Student: The target is cobyrinic acid a,c-diamide synthase from Gammaproteobacteria: MIIALASNKGGVGKTTLAINLAGRFAQTGSTVLIDADPQRSSSHWATLQDADALVRVEPLSDRSAVRQLCQQHSHVIFDCPPSIDHPDSRLAVSEAEVVLIPVLPSPLDLWATLAVSDTLAGDQVPIRIVLNQVESRTRLSKDAEEILDQLQLQAFNTRIHRRVAYRNAILDGLTVDQIGRPGREAASEIEALFHEIQS

The starting nanobody, numbered sequentially, is: DVQLVESGGGLVQPGGSLRLSCAASGDISRIISNGWYRQAPGKQRELVATIFRSGGTEYADSVKGRFTISRDNAKNTVYLQMNSLRPEDTAVYYCNAYKRYSKRGETDYWGQGTLVTVSS

A model of the two together, with the target as the first chain:
């Protein structure tokens, strides 16, 4: 499966989501995470992994190298730059079977997502929204819910919550399903998203 | 095959402090995290605090600001500093080590527990 994680701003948890999805896909087949983010956060994470690591991380170099990785691996996940118009984002979208857009659960962030969805419409690739950094025990505002309705079921039902487990796993070169009981709830929502992506 | 031995439990008055220790021995390579759990009578075992290989920590809401987990790698020992103790902190405290894919397939190791009683 070829997946691009894309956004129009930083701080939406894109890299954390890319890493944890890559870890889950790697349990089903060879998986590469292509790091196109200028901060190189997933590449740094990869240097912390143990020698028996399941997730390979490669920098985005050029179209030919990208196509070779897509042919060599069962699963490819792009961690795109925080601008959908960036050439590397456009390259990733052109190769992807689905584009995931992590979005903070606020009205302003959701409104910005409508514009991103329109921008990508010409590529004919399915676009799906992942609500990310959702607070447990906090309801979405009426405005946020109305904007989600305008997105006409483009959003996944799975919501990814703000959890300390994501940060602690990343700091150890791990995914949330590799940290045992403290990561159980986080791993469960990644598992749900993994299945929803493929349905 | 990790062995964990807790110590430092006992009787303390409300508002008091205790420091629990967990000494680890055996094959301690590839430990991902250490934790403290507690089990009050008639209740399920619950997570109290975790310290990760990188030094990151996580606490149950009920103990945040009062308890501190720490680790001394030279002594292979994990500590739980418990301050401002309350009667509801009364439980058997278990230390835990989580190890990713040991040769025996075991992932969680537990001590036998140490009793903490908080009462006047």
């Amino acid at each position: 499966m070829i997946i691009a994680l894309a956004s129009n701003k930083g701080g939406v948890g894109k890299t954390t989501l890319a890493i944890n999805l890559a870890g889950r896909f790697a349990q089903t087949g060879s998986t590469v995470l292509i790091d196109a983010d200028p901060q190189r956060s997933s590449s740094h994470w990869a240097t912390l992994q143990d020698a028996d690591a399941l997730v390979r991380v490669e920098p985005l170099s050029d179209r030919s190298a990208v196509r070779q990785l897509c042919q060599q691996h069962s699963h490819v996940i792009f961690d795109c730059p925080p601008s959908i118009d960036h050439p590397d984002s456009r390259l990733a979208v052109s190769e992807a079977e689905v584009v995931l857009i992590p979005v903070l659960p606020s009205p302003l962030d959701l409104w910005a997502t409508l514009a991103v969805s329109d921008t990508l419409a010409g590529d004919q690739v399915p676009i799906r929204i992942v609500l990310n950094q959702v607070e447990s025990r906090t309801r979405l505002s009426k405005d946020a819910e109305e904007i989600l309705d305008q997105l006409q079921l483009q959003a996944f039902n799975t919501r990814i919550h703000r959890r300390v487990a994501y940060r602690n796993a990343i700091l150890d070169g791990l995914t949330v399903d590799q940290i045992g009981r403290p990561g159980r709830e986080a791993a469960s929502e990644i598992e749900a998203l993994f299945h929803e992506i493929q349905s | 095959d990790v062995q964990l031995v807790e110590s430092g439990g006992g009787l303390v008055q409300p508002g008091g402090s205790l420091r629990l220790s967990c000494a680890a021995s055996g094959d301690i390579s590839r430990i991902i995290s250490n934790g403290w759990y507690r089990q009050a009578p008639g209740k399920q075992r619950e997570l109290v605090a975790t310290i990760f290989r990188s030094g990151g920590t996580e606490y149950a809401d009920s103990v945040k600001g009062r308890f501190t987990i720490s680790r001394d790698n030279a002594k292979n020992t994990v500590y739980l500093q418990m301050n401002s103790l309350r009667p509801e902190d009364t439980a058997v405290y278990y230390c835990n080590a989580y190890k990713r894919y040991s040769k025996r397939g075991e992932t969680d190791y537990w001590g036998q527990g140490t009793l903490v009683t908080v009462s006047s």

Tutor: Every structure and outcome here is a computed prediction, not a laboratory measurement.

Student: How would Glu106Tyr, in the binder's CDR3, change the interaction with the target?

Tutor: It is predicted to strengthen it greatly. Glu106 makes no lasting contact, whereas the tyrosine lies against the target's Gln178 and hydrogen-bonds to it. Its ring and hydroxyl seem well suited to that flat, polar amide. The binder also gains a hydrogen bond from Arg100 to the backbone of target Asp52, and its Lys103 and Arg104 settle against target Leu54. This mutant becomes the template, the design that further mutations build on.

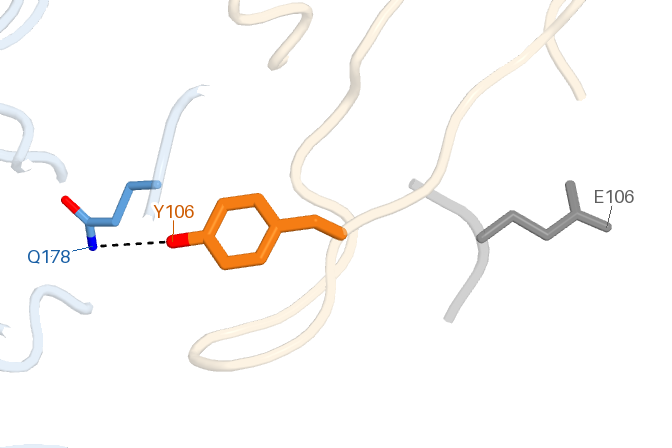
Glu106Tyr beside target Gln178, with the old binder laid onto the new pose, the old side chain gray, the new one orange and the target blue. Each close-up shows one of several predicted models, with close polar atoms joined by dashes; only those that persist from model to model count as bonds in the text.

Student: Is the mutant with Arg104Tyr and Gly105Arg, both in CDR3, expected to keep, gain or lose binding?

Tutor: It is expected to gain binding. Tyr104 rests on the target's Leu54 as the arginine did, and an aromatic ring may be a better partner for that nonpolar side chain. Neither residue at 105 holds a contact, though replacing glycine could stiffen the loop. The credit can't be divided, and both mutations enter the template.

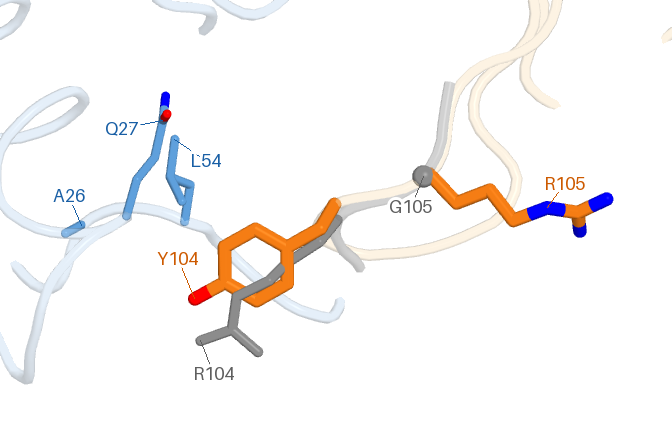
Arg104Tyr and Gly105Arg, with target Ala26, Gln27 and Leu54.

Student: Is Lys103Arg, in the same loop, favourable or unfavourable for binding?

Tutor: Unfavourable, according to the prediction. Lys103 touches the target's Leu54, and its backbone hydrogen-bonds to target Asp52. Arginine keeps the charge and both contacts, and even adds a hydrogen bond to the Leu54 backbone, so the contacts don't explain the decline. The template keeps lysine.

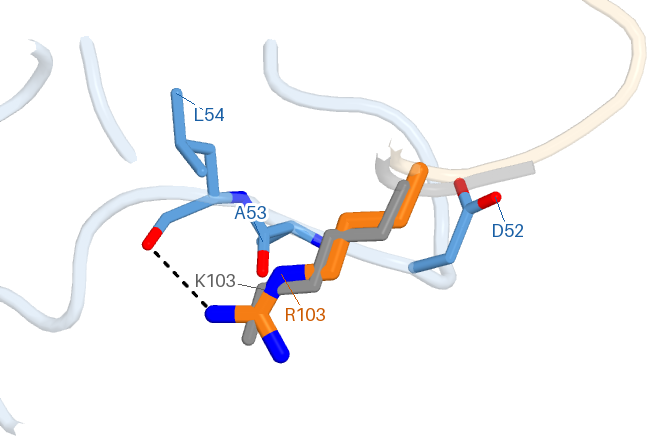
Lys103Arg, with target Asp52, Ala53 and Leu54.

Student: Tell me plainly whether Tyr104His with Asp108Gly, both in CDR3, helps or harms binding.

Tutor: It harms predicted binding badly. In the template, Tyr104 leans on the target's Leu54, while Asp108 has no stable partner, although it pairs with target Arg181 in the starting design. The mutant can't be placed reliably on the target, so there are no new contacts to read. A smaller, more polar ring or a floppier loop could be responsible. Neither mutation is kept.

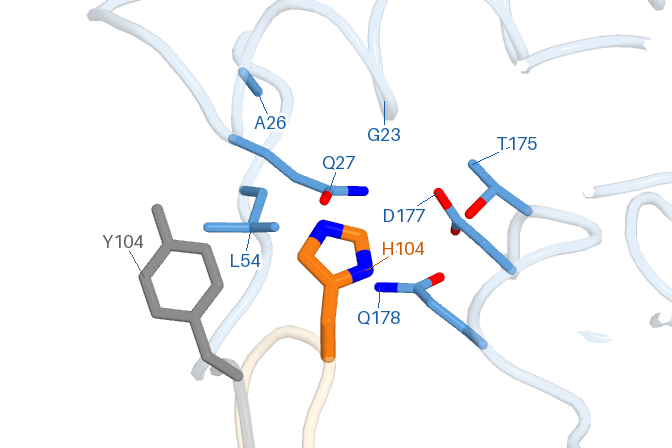
Tyr104His, with nearby target residues including Ala26, Gln27, Leu54 and Gln178.

Student: Should Arg53Tyr in CDR2, combined with Tyr104His, bind worse than the template?

Tutor: Yes, it is expected to bind far worse. The binder's Arg53 forms a salt bridge with target Asp50, which a neutral tyrosine can't do, and its backbone hydrogen-bonds to target Asp172. Again no dependable binding arrangement emerges. His104 is common to this mutant and the previous one, which makes it a suspect, but it never appears alone. The template stands.

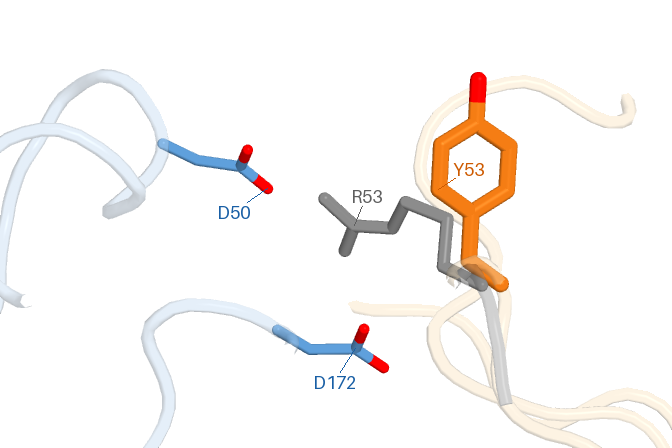
Arg53Tyr near target Asp50 and Asp172, with the mutant laid onto the earlier design's pose.

Student: Would Gly56Leu, in CDR2, bind better or worse than the template?

Tutor: Worse, in the prediction. Gly56 only grazes the target's Asn168, while leucine presses against both Asn168 and Leu171, and the binder's Glu58 reaches target Val164. But the backbone hydrogen bond from binder Thr57 to Asn168 disappears, as does the contact of Lys103 with target Leu54. Glycine's small size or flexibility may let this stretch of backbone sit close to the target's helix. The glycine stays.

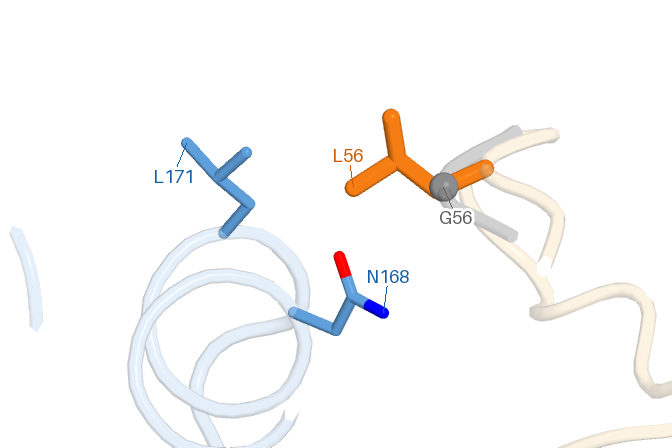
Gly56Leu, with target Asn168 and Leu171.

Student: How would Arg53Asn in CDR2, together with Arg100His in CDR3, change the interaction?

Tutor: They are predicted to weaken it. Asn53 merely brushes the target's Asp172, giving up the arginine's backbone hydrogen bond there and its salt bridge to target Asp50. His100 hydrogen-bonds to Asp50 and lies against target Asp52, replacing the bond from Arg100 to the Asp52 backbone. Binder Ser54 also picks up target Leu171. Removing two positive charges beside these aspartates is a plausible cost, though neither mutation can be singled out. Both arginines remain.

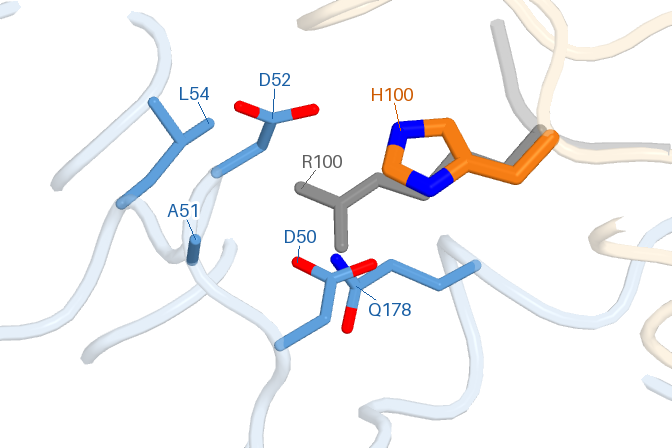
Arg100His, with target Asp50, Ala51, Asp52, Leu54 and Gln178.

Student: Is Arg30Tyr in CDR1, paired with Tyr106Glu in CDR3, expected to keep, gain or lose binding?

Tutor: It is likely to lose a great deal of binding. Arg30 skims the target's Asp50 and Ala51, and Tyr30 finds no lasting partner. Glu106 gives up the tyrosine's hold on target Gln178, which binder Arg100 now touches. The binder's Arg53 trades its template contacts for a salt bridge to target Asp172, and its Leu47 leaves target Pro182. Undoing the first mutation probably explains much of the loss, though Arg30Tyr may contribute. The template is unchanged.

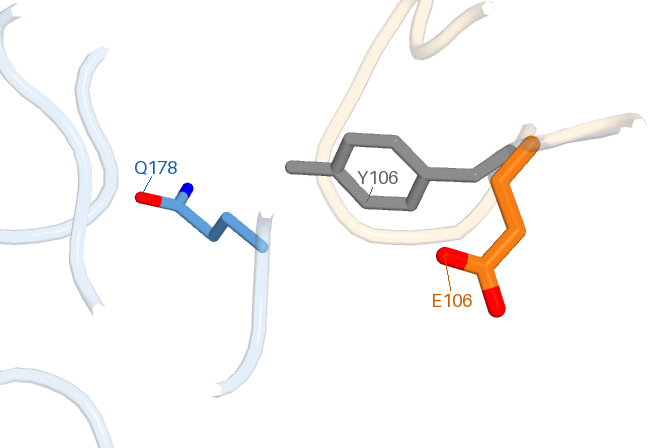
Tyr106Glu, with target Gln178.

Student: Is Tyr98Glu, near the start of CDR3, favourable or unfavourable for binding?

Tutor: It is predicted to be strongly unfavourable. Tyr98 covers the target's Ile179 and Gly180. Glutamate instead lies against target Arg181 and Pro182 and forms a salt bridge with the arginine. The binder makes fresh contacts with target Leu171, Val164 and the Gly23 backbone, but its Leu47 leaves Pro182 and its Arg53 loses both Asp50 and Asp172. Those distant changes suggest that the whole binder shifts without the ring, and the new salt bridge doesn't compensate. Tyr98 stays.

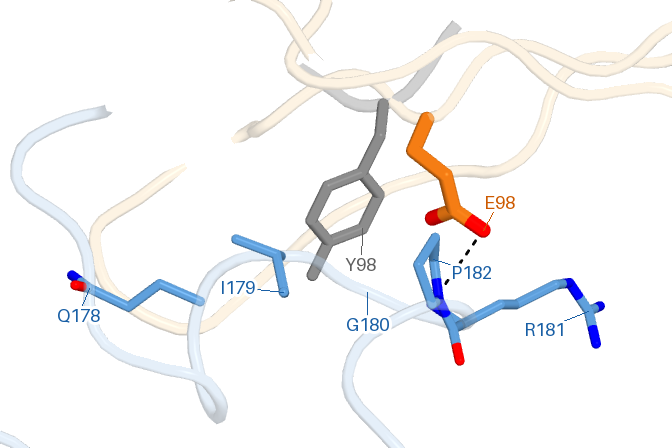
Tyr98Glu, with the target stretch from Gln178 to Pro182.

Student: Does Ser54Ala in CDR2, along with Tyr106Glu, help or harm binding?

Tutor: It does great harm to predicted binding. The binder's Ser54 hydrogen-bonds to target Asp172 through both its backbone and its hydroxyl. Alanine keeps the backbone bond and touches target Leu171, but has no hydroxyl to offer. Glu106 again lets go of target Gln178. Binder Glu58 and Arg100 pick up target Val164 and Gln178, while Arg100 loses its bond to target Asp52 and Tyr104 leaves target Leu54. Losing Tyr106 could be enough, so the serine's own worth is uncertain. Neither mutation goes forward.

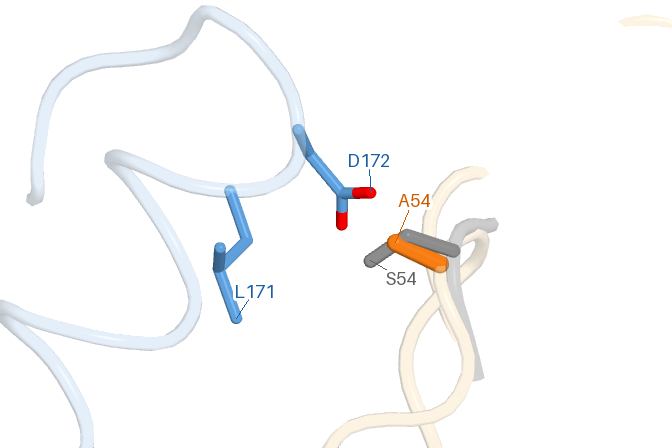
Ser54Ala, with target Leu171 and Asp172.

Student: Should the CDR3 mutant Tyr98Ile bind worse than the template?

Tutor: Yes, far worse by prediction. Isoleucine touches the target's Pro182 instead of Ile179 and Gly180. Binder Ser54 gains target Leu171, and Arg100 gains target Leu174 and Gln178, but Leu47 and Arg53 lose the same contacts as with Tyr98Glu. Since a charged and a nonpolar replacement both fare poorly, the site seems to need the tyrosine's broad, flat shape. The template keeps it.

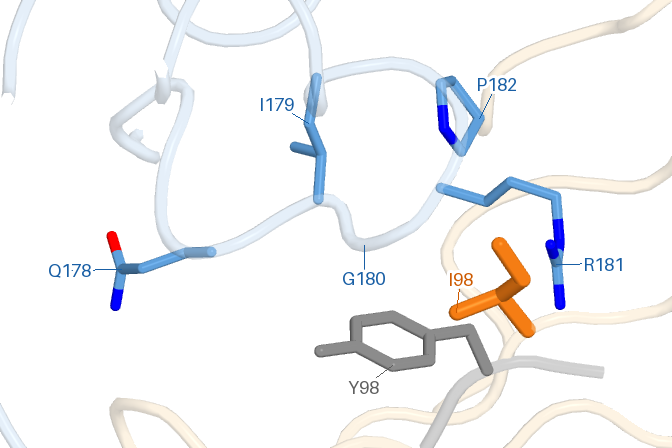
Tyr98Ile, with the target stretch from Gln178 to Pro182.

Student: Would Asp108Trp, late in CDR3, bind better or worse than the template?

Tutor: Much worse, the prediction says. Asp108 has no firm contact in the template, yet with tryptophan the binder has no trustworthy placement, so contacts can't supply the reason. The aspartate's charge may matter near the target's Arg181, or it may support the loop's shape. Either would also fit the earlier mutant carrying Asp108Gly. The aspartate stays.

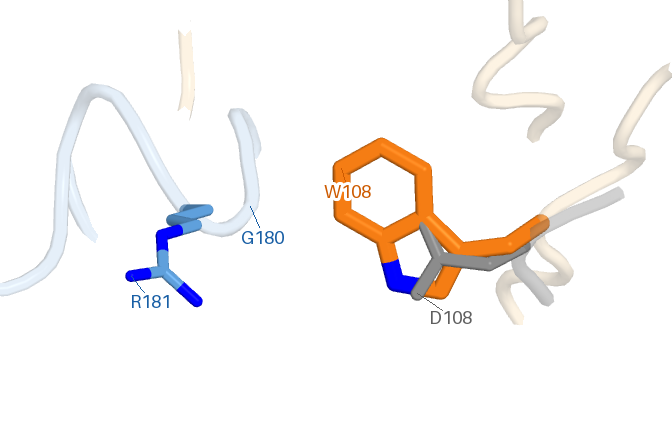
Asp108Trp, with target Gly180 and Arg181.

Student: How would Arg100Leu with Tyr104Ala, both in CDR3, change the interaction?

Tutor: They are expected to weaken it greatly. Leu100 touches the target's Asp50, but its side chain can't replace the arginine's hydrogen bond to the backbone of target Asp52. Ala104 still meets target Leu54, with much less surface to offer. Binder Ser54 gains target Leu171, while Thr57 loses its backbone bond to target Asn168. A greasy residue among aspartates and a missing ring could both be costly. The template takes neither.

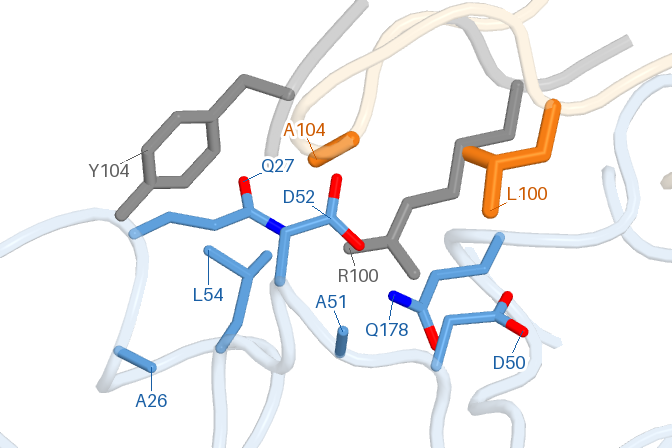
Arg100Leu and Tyr104Ala, with target residues including Asp50, Asp52 and Leu54.

Student: Is Thr50Asp in CDR2, with Tyr104Trp in CDR3, expected to keep, gain or lose binding?

Tutor: It is likely to lose binding heavily. In the template, binder Thr50 sits against target Pro182 and Tyr104 against target Leu54, but the mutant's position on the target is too uncertain to interpret. A charge may be unwelcome against the nonpolar proline, or tryptophan may be too bulky. Both are dropped.

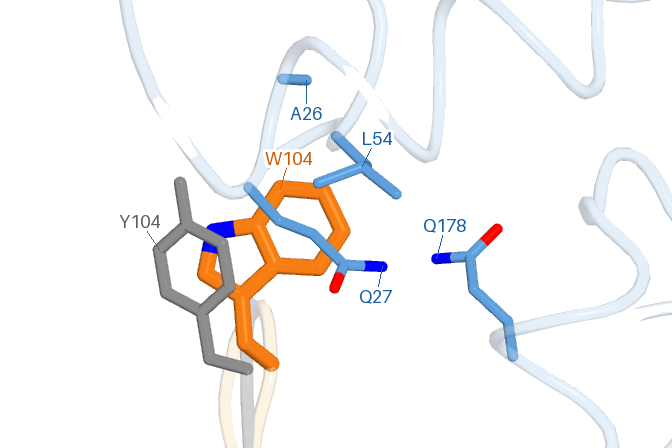
Tyr104Trp near target Ala26, Gln27, Leu54 and Gln178, with the mutant laid onto the earlier design's pose.

Student: Is Thr50Val with Glu58Asp, both in CDR2, favourable or unfavourable for binding?

Tutor: Favourable, as predicted. Valine keeps the threonine's shape and its contact with target Pro182, while swapping a hydroxyl for a methyl that may suit the proline better. Glu58 only brushes the target's Ala165, Asn168 and Pro182, whereas the shorter Asp58 settles against target Val164. Either mutation could be responsible, and both are carried forward.

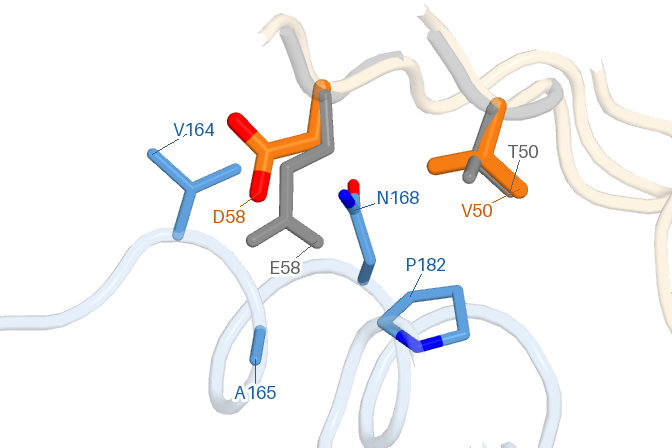
Glu58Asp and Thr50Val, with target Val164, Ala165, Asn168 and Pro182.

Student: Which design is best overall?

Tutor: That last mutant, which carries Thr50Val, Glu58Asp, Arg104Tyr, Gly105Arg and Glu106Tyr. It has a confidently modelled interface and is predicted to bind far better than the starting design.

Its sequence is: DVQLVESGGGLVQPGGSLRLSCAASGDISRIISNGWYRQAPGKQRELVAVIFRSGGTDYADSVKGRFTISRDNAKNTVYLQMNSLRPEDTAVYYCNAYKRYSKYRYTDYWGQGTLVTVSS

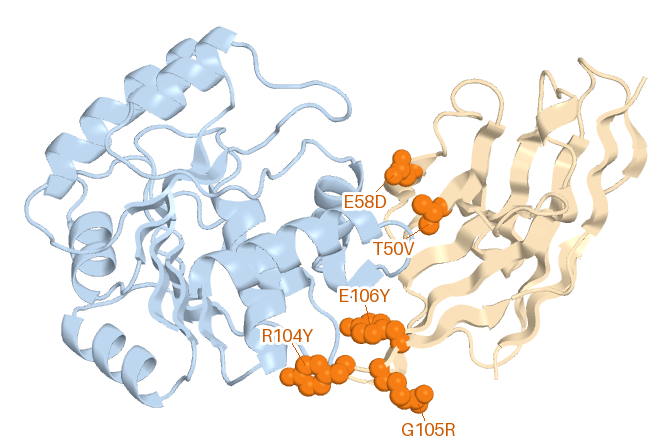
The whole final complex, with the target pale blue, the binder pale orange and the side chains that differ from the start as orange spheres.

Student: So what does this target want from a binder?

Tutor: The predictions favor close coverage of the target's Gln178 to Pro182. The clearest evidence is for tyrosine at binder position 106, against Gln178, and at 98, over Ile179 and Gly180. Binder Leu47, Phe52 and Val50 supply nonpolar surface around Pro182, and Asp108 pairs with target Arg181 in the final design.

At the target's Asp52 and Leu54, they favor binder Arg30, Arg100, Lys103 and Tyr104, positive charges beside a ring, though only the lysine is varied alone. In CDR2, they favor keeping Arg53 and Ser54 bonded to target Asp172, Gly56 beside the bond from Thr57 to target Asn168, and a short Asp58 at target Val164.

They argue against glutamate at binder position 106, replacing the ring at 98, and adding bulk at 56, 103 or 108. Less certainly, they discourage a charge at binder position 50 and removing the arginines near the target's aspartates. An added hydrogen bond or salt bridge is no guarantee of better predicted binding, especially when established contacts elsewhere give way.